User: A lone arginine stands out among the mostly nonpolar residues at this site on FluC, the fluoride-specific ion channel from Demequina. I have an 84-residue minibinder for it.

Target sequence: MTTLTWILAALACGLGATMRYGIAHLDPEPRFPWTTVVSNAIGSAVLGAVAAALGSGASTSVGLVVGAGFAGGLTTFSTLAVDAVVLLHERRTSAFWWYLGGTLTVGVLAAFAGFAVWSTATA

Starting binder: NEAKEFVKILINIAKGFLIFDREFLIRVASINKAILSIIHHHHPHSKSLLTIILEIGIKEEEKDIKDIDLIYELLEEIEEELNQ

Co-folded model of the target and the binder:
């Protein structure tokens, strides 16, 4: 990996994190952390598209910049984990399971959709 | 007790992922801070879109690092309780 590739990955991560911040502000005091689910879904779709691109011969630099950088900044495991713990602490067990299950399901479907869209668009 | 051993395995996998994620974020935040410093050196009063993106991005990256540390400590506490 070159220094230029890392600089581009860092800029992409900053952009992704800024987008995540913007999405979070659509509902700044939510009853349910749906904005995190949206950010993770979009990031998962991007990762799915990157996986398809790599499988069809795109350089590993695309994987670092778009996948690890941009999608990594847009998605967040640590915020997901903190939100889940907060829901349990507030004794909102139903919301906890819906959040984890919903995030996982939507994320997997989004990743598959991103993979399929990229594969179809570049066939 | 087989359930306990399975949970311990999951905790160790999660710890490994958190360490990797933390190291990546530290490197990315350092690069973005360096870029912002260069921009401010040459354009000390600039409020460009890139400057705003970098400032917000760095803030969110550092928040993620702090959250990782918190979750890592919680996982260590859970693991210790399972060993009793």

How are replacements in the binder judged?

Expert: All structures and binding effects here are computed, not measured. Each round makes a replacement in the current lead, initially your starting binder, and only an improvement is carried forward.

User: Binder D64 forms a salt bridge with that arginine, target R20. True or false: D64Y is predicted to outperform the starting binder.

Expert: False, it is predicted to do far worse. The variant has no reliable placement on the target, so its contacts are unknown. Tyrosine removes the negative charge and adds a bulky ring, and either could be costly beside R20.

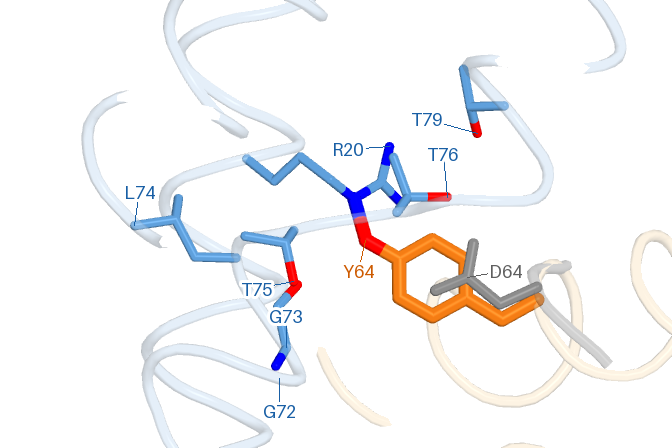
D64Y near target R20, T76 and T79, with the old side chain gray, the new one orange and target residues blue. These views use one predicted model apiece and draw its polar contacts as dashes; the discussion ignores those that don't recur across predictions.

User: Binder K59 has no consistent contact with the target. Is K59E neutral for predicted binding?

Expert: Yes, about neutral. E59 finds no steady partner either, although binder G57 loses its backbone hydrogen bond to target T18. The position probably tolerates charge reversal because it lies outside the interface. K59 stays.

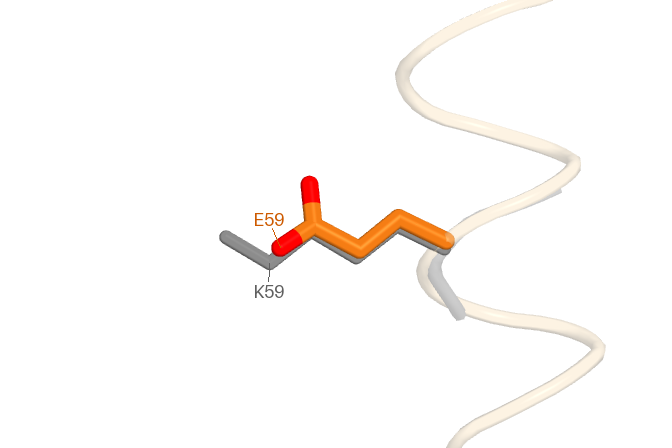
K59E, with no target residue near enough to draw.

User: Binder I53 rests against target L15, and its backbone hydrogen-bonds to target T18. Does I53L push the expected affinity up or down?

Expert: Down, in the prediction, and the binding arrangement becomes uncertain. Leucine matches isoleucine in size but branches farther from the backbone, which suggests that shape matters here as well as hydrophobicity.

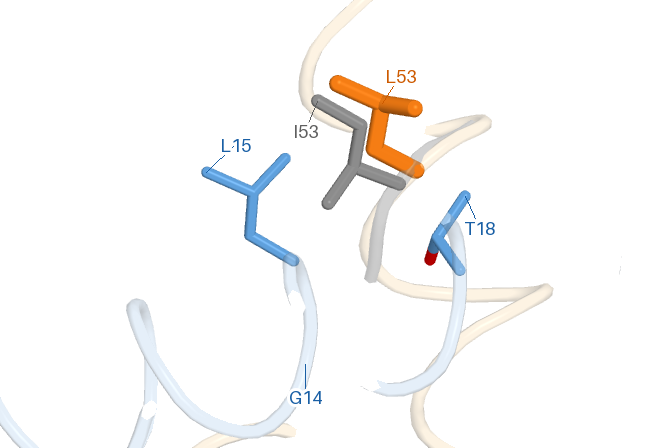
I53L beside target G14, L15 and T18.

User: Binder E60 lies against target A17 and Y21 and forms a salt bridge with R20. True or false: E60Q would boost modelled affinity.

Expert: False; modelled affinity stays about level, so E60 remains. Glutamine keeps the contacts with A17 and Y21 but gives up the salt bridge, implying that this particular charge pair adds little.

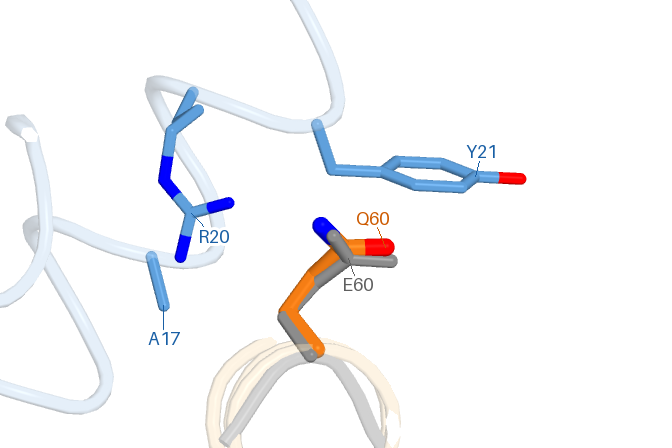
E60Q with target A17, R20 and Y21.

User: A14, in the binder's first helix, makes no steady target contact. True or false: A14V would beat the current lead in predicted binding.

Expert: True, it is predicted to bind better, and it becomes the current lead. V14 reaches target F77, which binder F17 and L18 already touch. The added methyl groups probably help bury that aromatic ring.

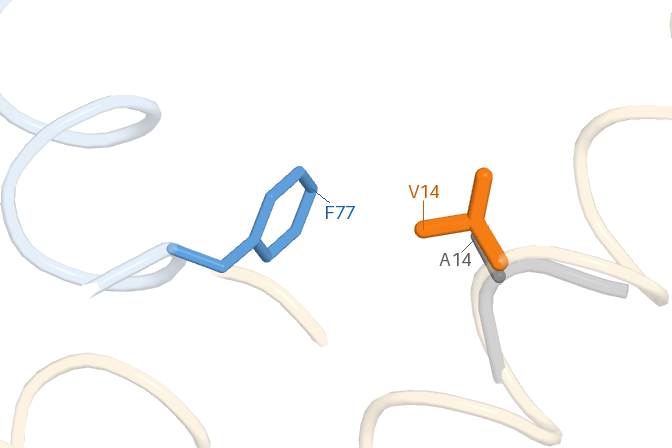
A14V next to target F77.

User: Binder I35 sits against target L11. Is I35D a neutral change as far as computed binding goes?

Expert: No, it is predicted to be severely detrimental. No dependable complex emerges. A short, charged aspartate is probably a poor partner for leucine, which offers nothing to repay the cost of stripping water from the charge.

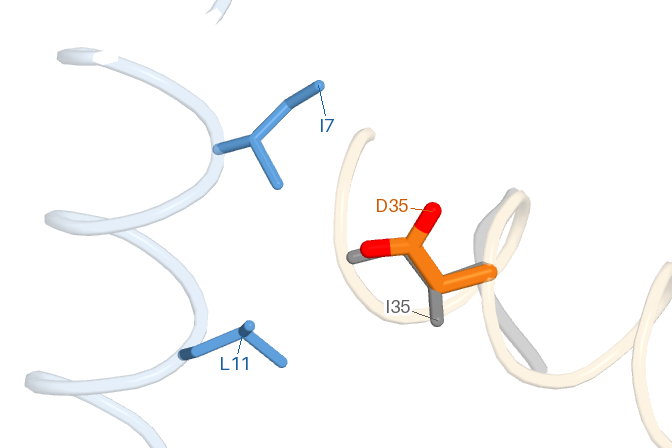
I35D near target I7 and L11.

User: Binder F17 meets the ring of target F77. Which way does F17A move affinity?

Expert: Sharply down, according to the prediction, with the binder's placement left in doubt. Alanine removes the whole aromatic ring, likely leaving a hole in the nonpolar cluster around F77.

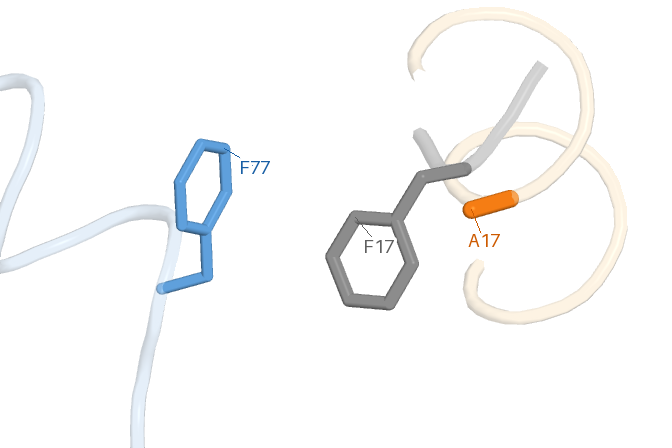
F17A beside target F77.

User: Binder G57 makes a backbone hydrogen bond with target T18. True or false: G57L would raise the expected affinity.

Expert: False; expected affinity falls steeply, and no trustworthy arrangement is found. Glycine lets the binder's second helix approach the target closely, and there is probably no room for leucine between them.

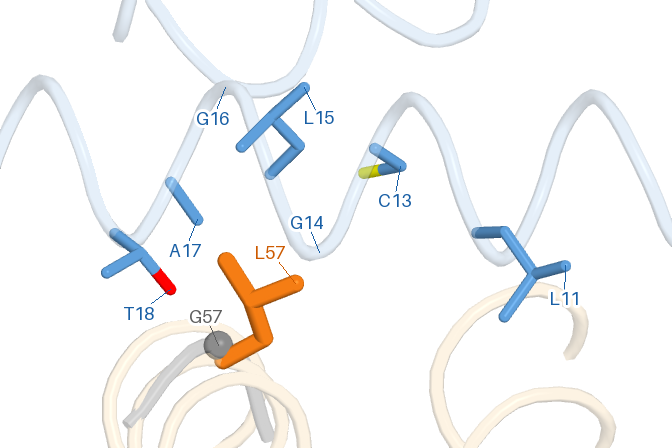
G57L laid onto the earlier design's pose, among target G14, L15, A17 and T18.

User: Threonine is smaller and polar. True or false: G57T, at that same contact with target T18, would outperform the current lead.

Expert: False, it is predicted to underperform badly, again without a reliable placement. Its hydroxyl could form hydrogen bonds, but a side chain that branches so near the backbone likely crowds the target helix.

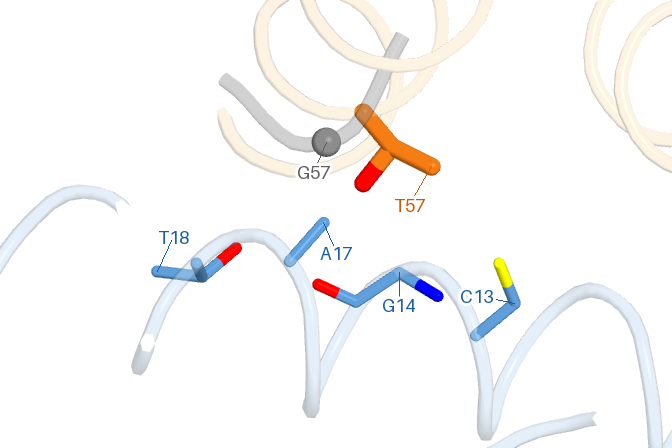
G57T with target C13, G14, A17 and T18.

User: Farther along the second helix, binder I71 nestles against target A81 and V82. Is I71T neutral?

Expert: No, computed binding is far worse, and the new contacts cannot be read with confidence. Threonine keeps the branching but is shorter and more polar, which probably suits these nonpolar partners poorly.

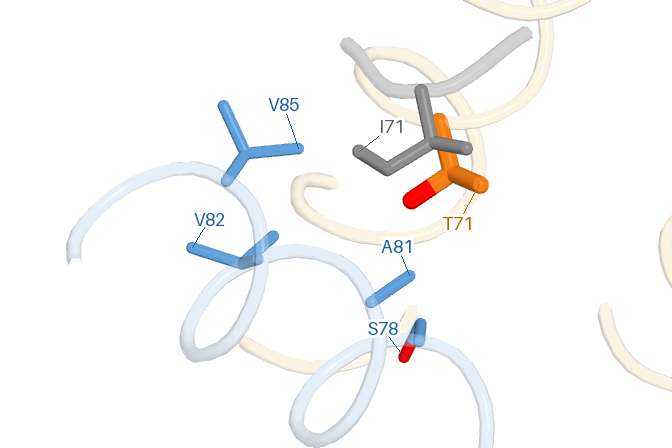
I71T near target S78, A81, V82 and V85.

User: I71M keeps a nonpolar side chain at that contact with target A81 and V82. Up or down for affinity?

Expert: Down in the prediction, though less than with threonine. M71 only grazes target A81, V82 and V85. Binder D67 also loses target V82, and binder G57 its bond to T18. Flexible methionine seems to fit less snugly than isoleucine.

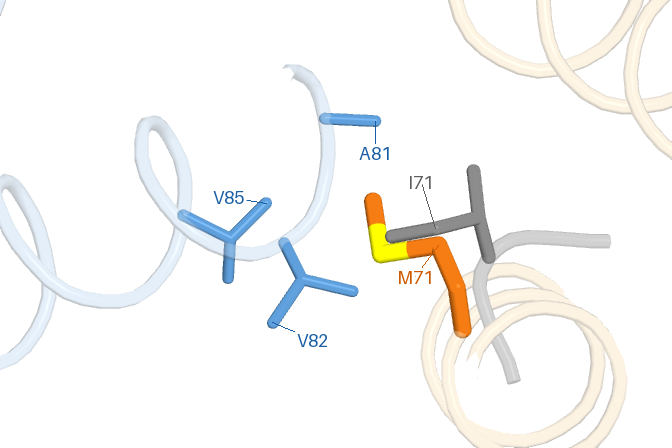
I71M beside target A81, V82 and V85.

User: G57A adds just a methyl group where the binder's backbone bonds to target T18. True or false: it would boost affinity.

Expert: False; predicted affinity goes down. A57 touches target G14, but binder I53, E60 and D67 lose contact with target L15, A17 and S78, respectively. Even a methyl appears to wedge the helices apart, consistent with the larger penalties for leucine and threonine.

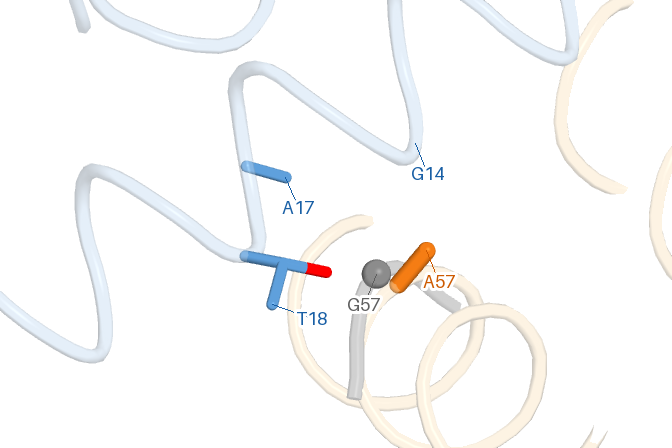
G57A with target G14, A17 and T18.

User: In the current lead, binder D67 lies against target S78 and V82. True or false: the D67N variant would bind better in the model.

Expert: True, modelled binding improves, and D67N joins A14V in the current lead. N67 touches the same residues, so the contacts alone don't explain the gain. A neutral amide may be easier to bury than a carboxylate beside these uncharged partners.

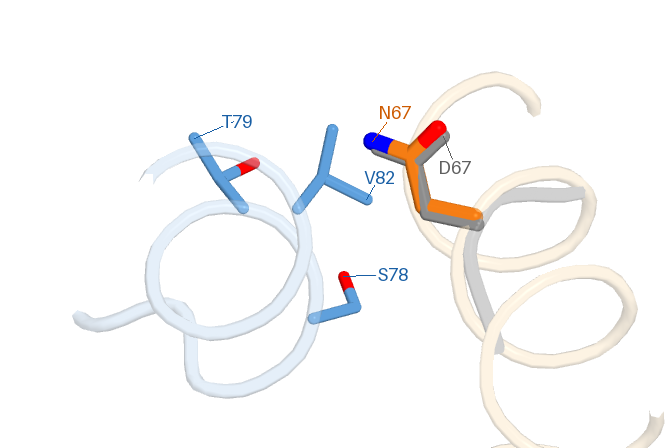
D67N near target S78, T79 and V82.

User: Binder V28, in the first helix, contacts target A10 and C13. Is V28M neutral for binding?

Expert: No, it is predicted to be beneficial, and it is carried forward. M28 keeps those partners and reaches target W6 and A9, while binder L54 gains contact with target L11. The longer side chain probably fills space along the target helix that valine leaves empty.

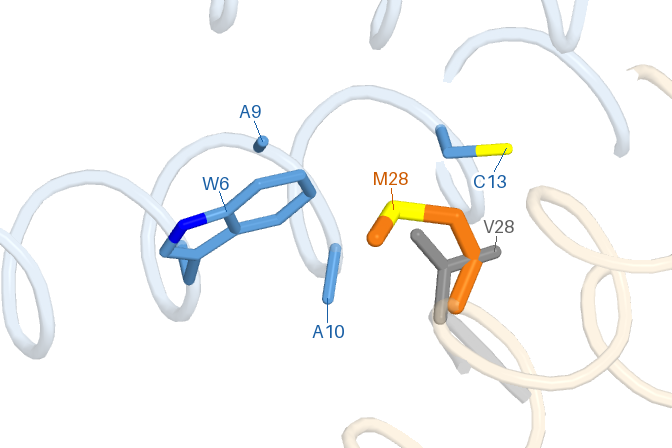
V28M among target W6, A9, A10 and C13.

User: Binder E61 touches target C13. Would you expect E61F to push affinity up or down?

Expert: Down, by the calculation. F61 covers target C13, G14 and A17, and binder F24 also reaches C13. However, binder M28 loses target A9, binder L54 loses L11, and binder D64 loses a hydrogen bond to target T76. The ring may win its local contacts by disturbing the wider fit.

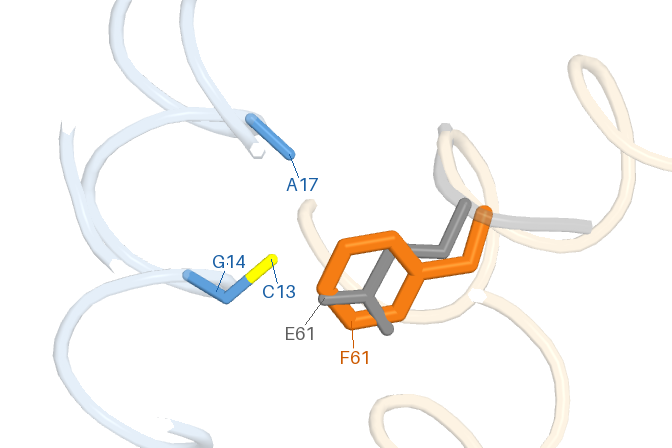
E61F beside target C13, G14 and A17.

User: Binder D21 has no persistent target contact. True or false: D21E would increase predicted affinity.

Expert: False; predicted affinity drops. E21 just brushes target F77 and S78, which does little to explain the loss. Possibly the extra length brings a charge too near the nonpolar cluster at F77.

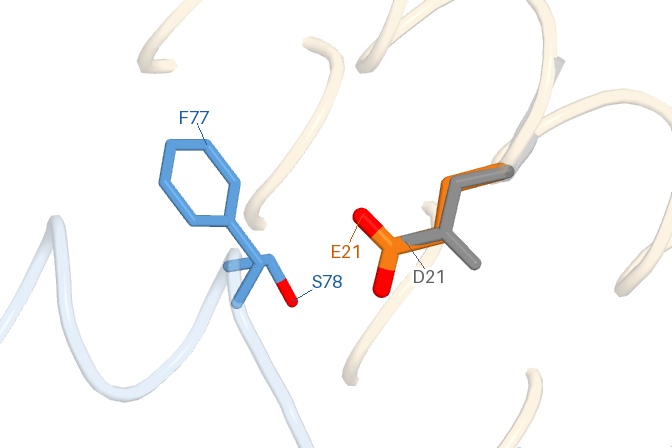
D21E near target F77 and S78.

User: Binder N32 sits against target A10 and hydrogen-bonds to its backbone. True or false: N32H would outperform the current lead.

Expert: False, it is expected to underperform. H32 keeps both interactions and adds target C13, while binder I53 gains target G14 and binder D64 a hydrogen bond to S78. But binder M28 and I35 lose target A9 and L11, I53 loses its bond to target T18, and binder K63 comes near the like-charged R20. The bulkier ring probably shifts how the binder sits.

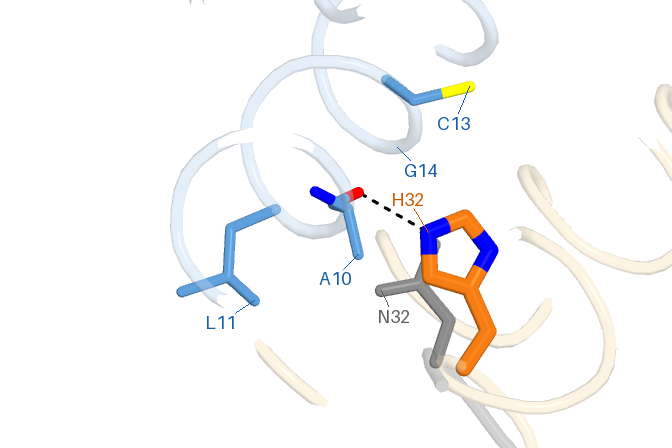
N32H with target A10, L11, C13 and G14.

User: E60R reverses the charge of the binder residue that contacts target A17, Y21 and R20. Is that neutral?

Expert: No, it is predicted to be very damaging, and no convincing bound arrangement remains. Since glutamine is tolerated here, losing the salt bridge is unlikely to be the cause. Repulsion from R20, perhaps with arginine's extra bulk, fits both results.

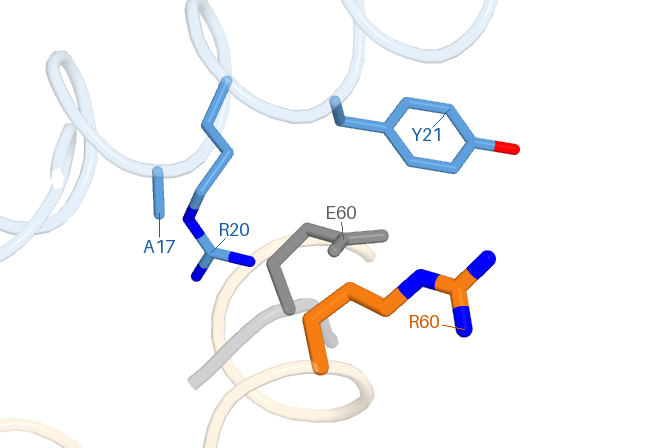
E60R beside target A17, R20 and Y21.

User: Binder I68 only skims target S78. Does I68A move the computed affinity up or down?

Expert: Neither, it seems; computed affinity is about the same, and I68 stays. A68 still skims S78, and binder D64 and N67 gain hydrogen bonds to target T79 with no evident benefit. This side chain likely contributes little to the interface.

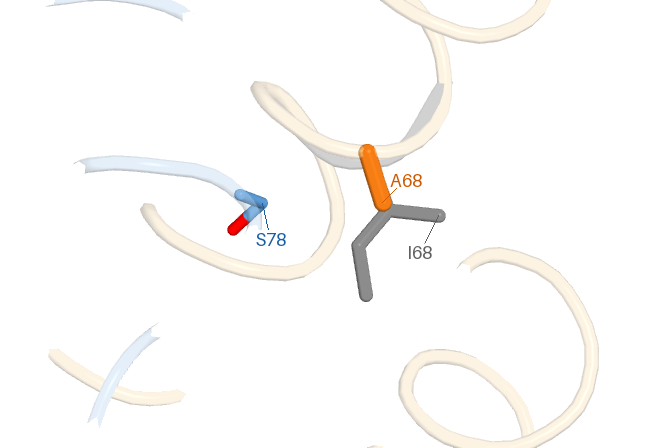
I68A next to target S78.

User: Which design comes out best overall?

Expert: The one carrying A14V/V28M/D67N. It is predicted to bind far better than the starting binder, and its interface is modelled with confidence.

Final sequence: NEAKEFVKILINIVKGFLIFDREFLIRMASINKAILSIIHHHHPHSKSLLTIILEIGIKEEEKDIKNIDLIYELLEEIEEELNQ

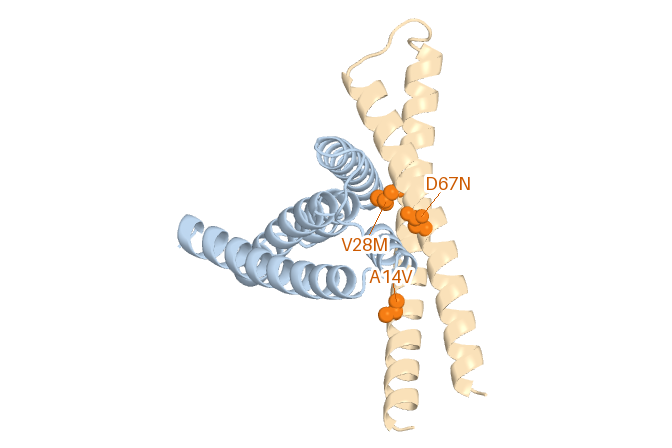
The whole final complex, with the target pale blue, the binder pale orange and the side chains of A14V/V28M/D67N as orange spheres.

User: So what does this target want from a binder?

Expert: The predictions favor closely fitted nonpolar side chains around a small polar center. On the binder's first helix, V14, F17 and L18 gather around target F77, with valine preferred to alanine at 14 and the aromatic ring retained at 17. M28, I31 and I35 cover the target's stretch from W6 to C13, where 28 benefits from methionine's reach and 35 does far better as isoleucine than as aspartate. Compact N32 supplies a hydrogen bond to the target's backbone.

On the second helix, the predictions favor isoleucine at 53 and 71, glycine at 57 for close approach, aspartate at 64 facing target R20, and neutral asparagine at 67. Binder position 60 accepts glutamate or glutamine, and 59 and 68 tolerate the replacements tried.

They argue against adding a side chain at 57, a positive charge at 60, a longer acid at 21, or bulky rings at 32, 61 and 64. Even nonpolar swaps at 53 and 71 carry a predicted cost. Added contacts appear to help when they fill open space and leave the rest of the interface in place.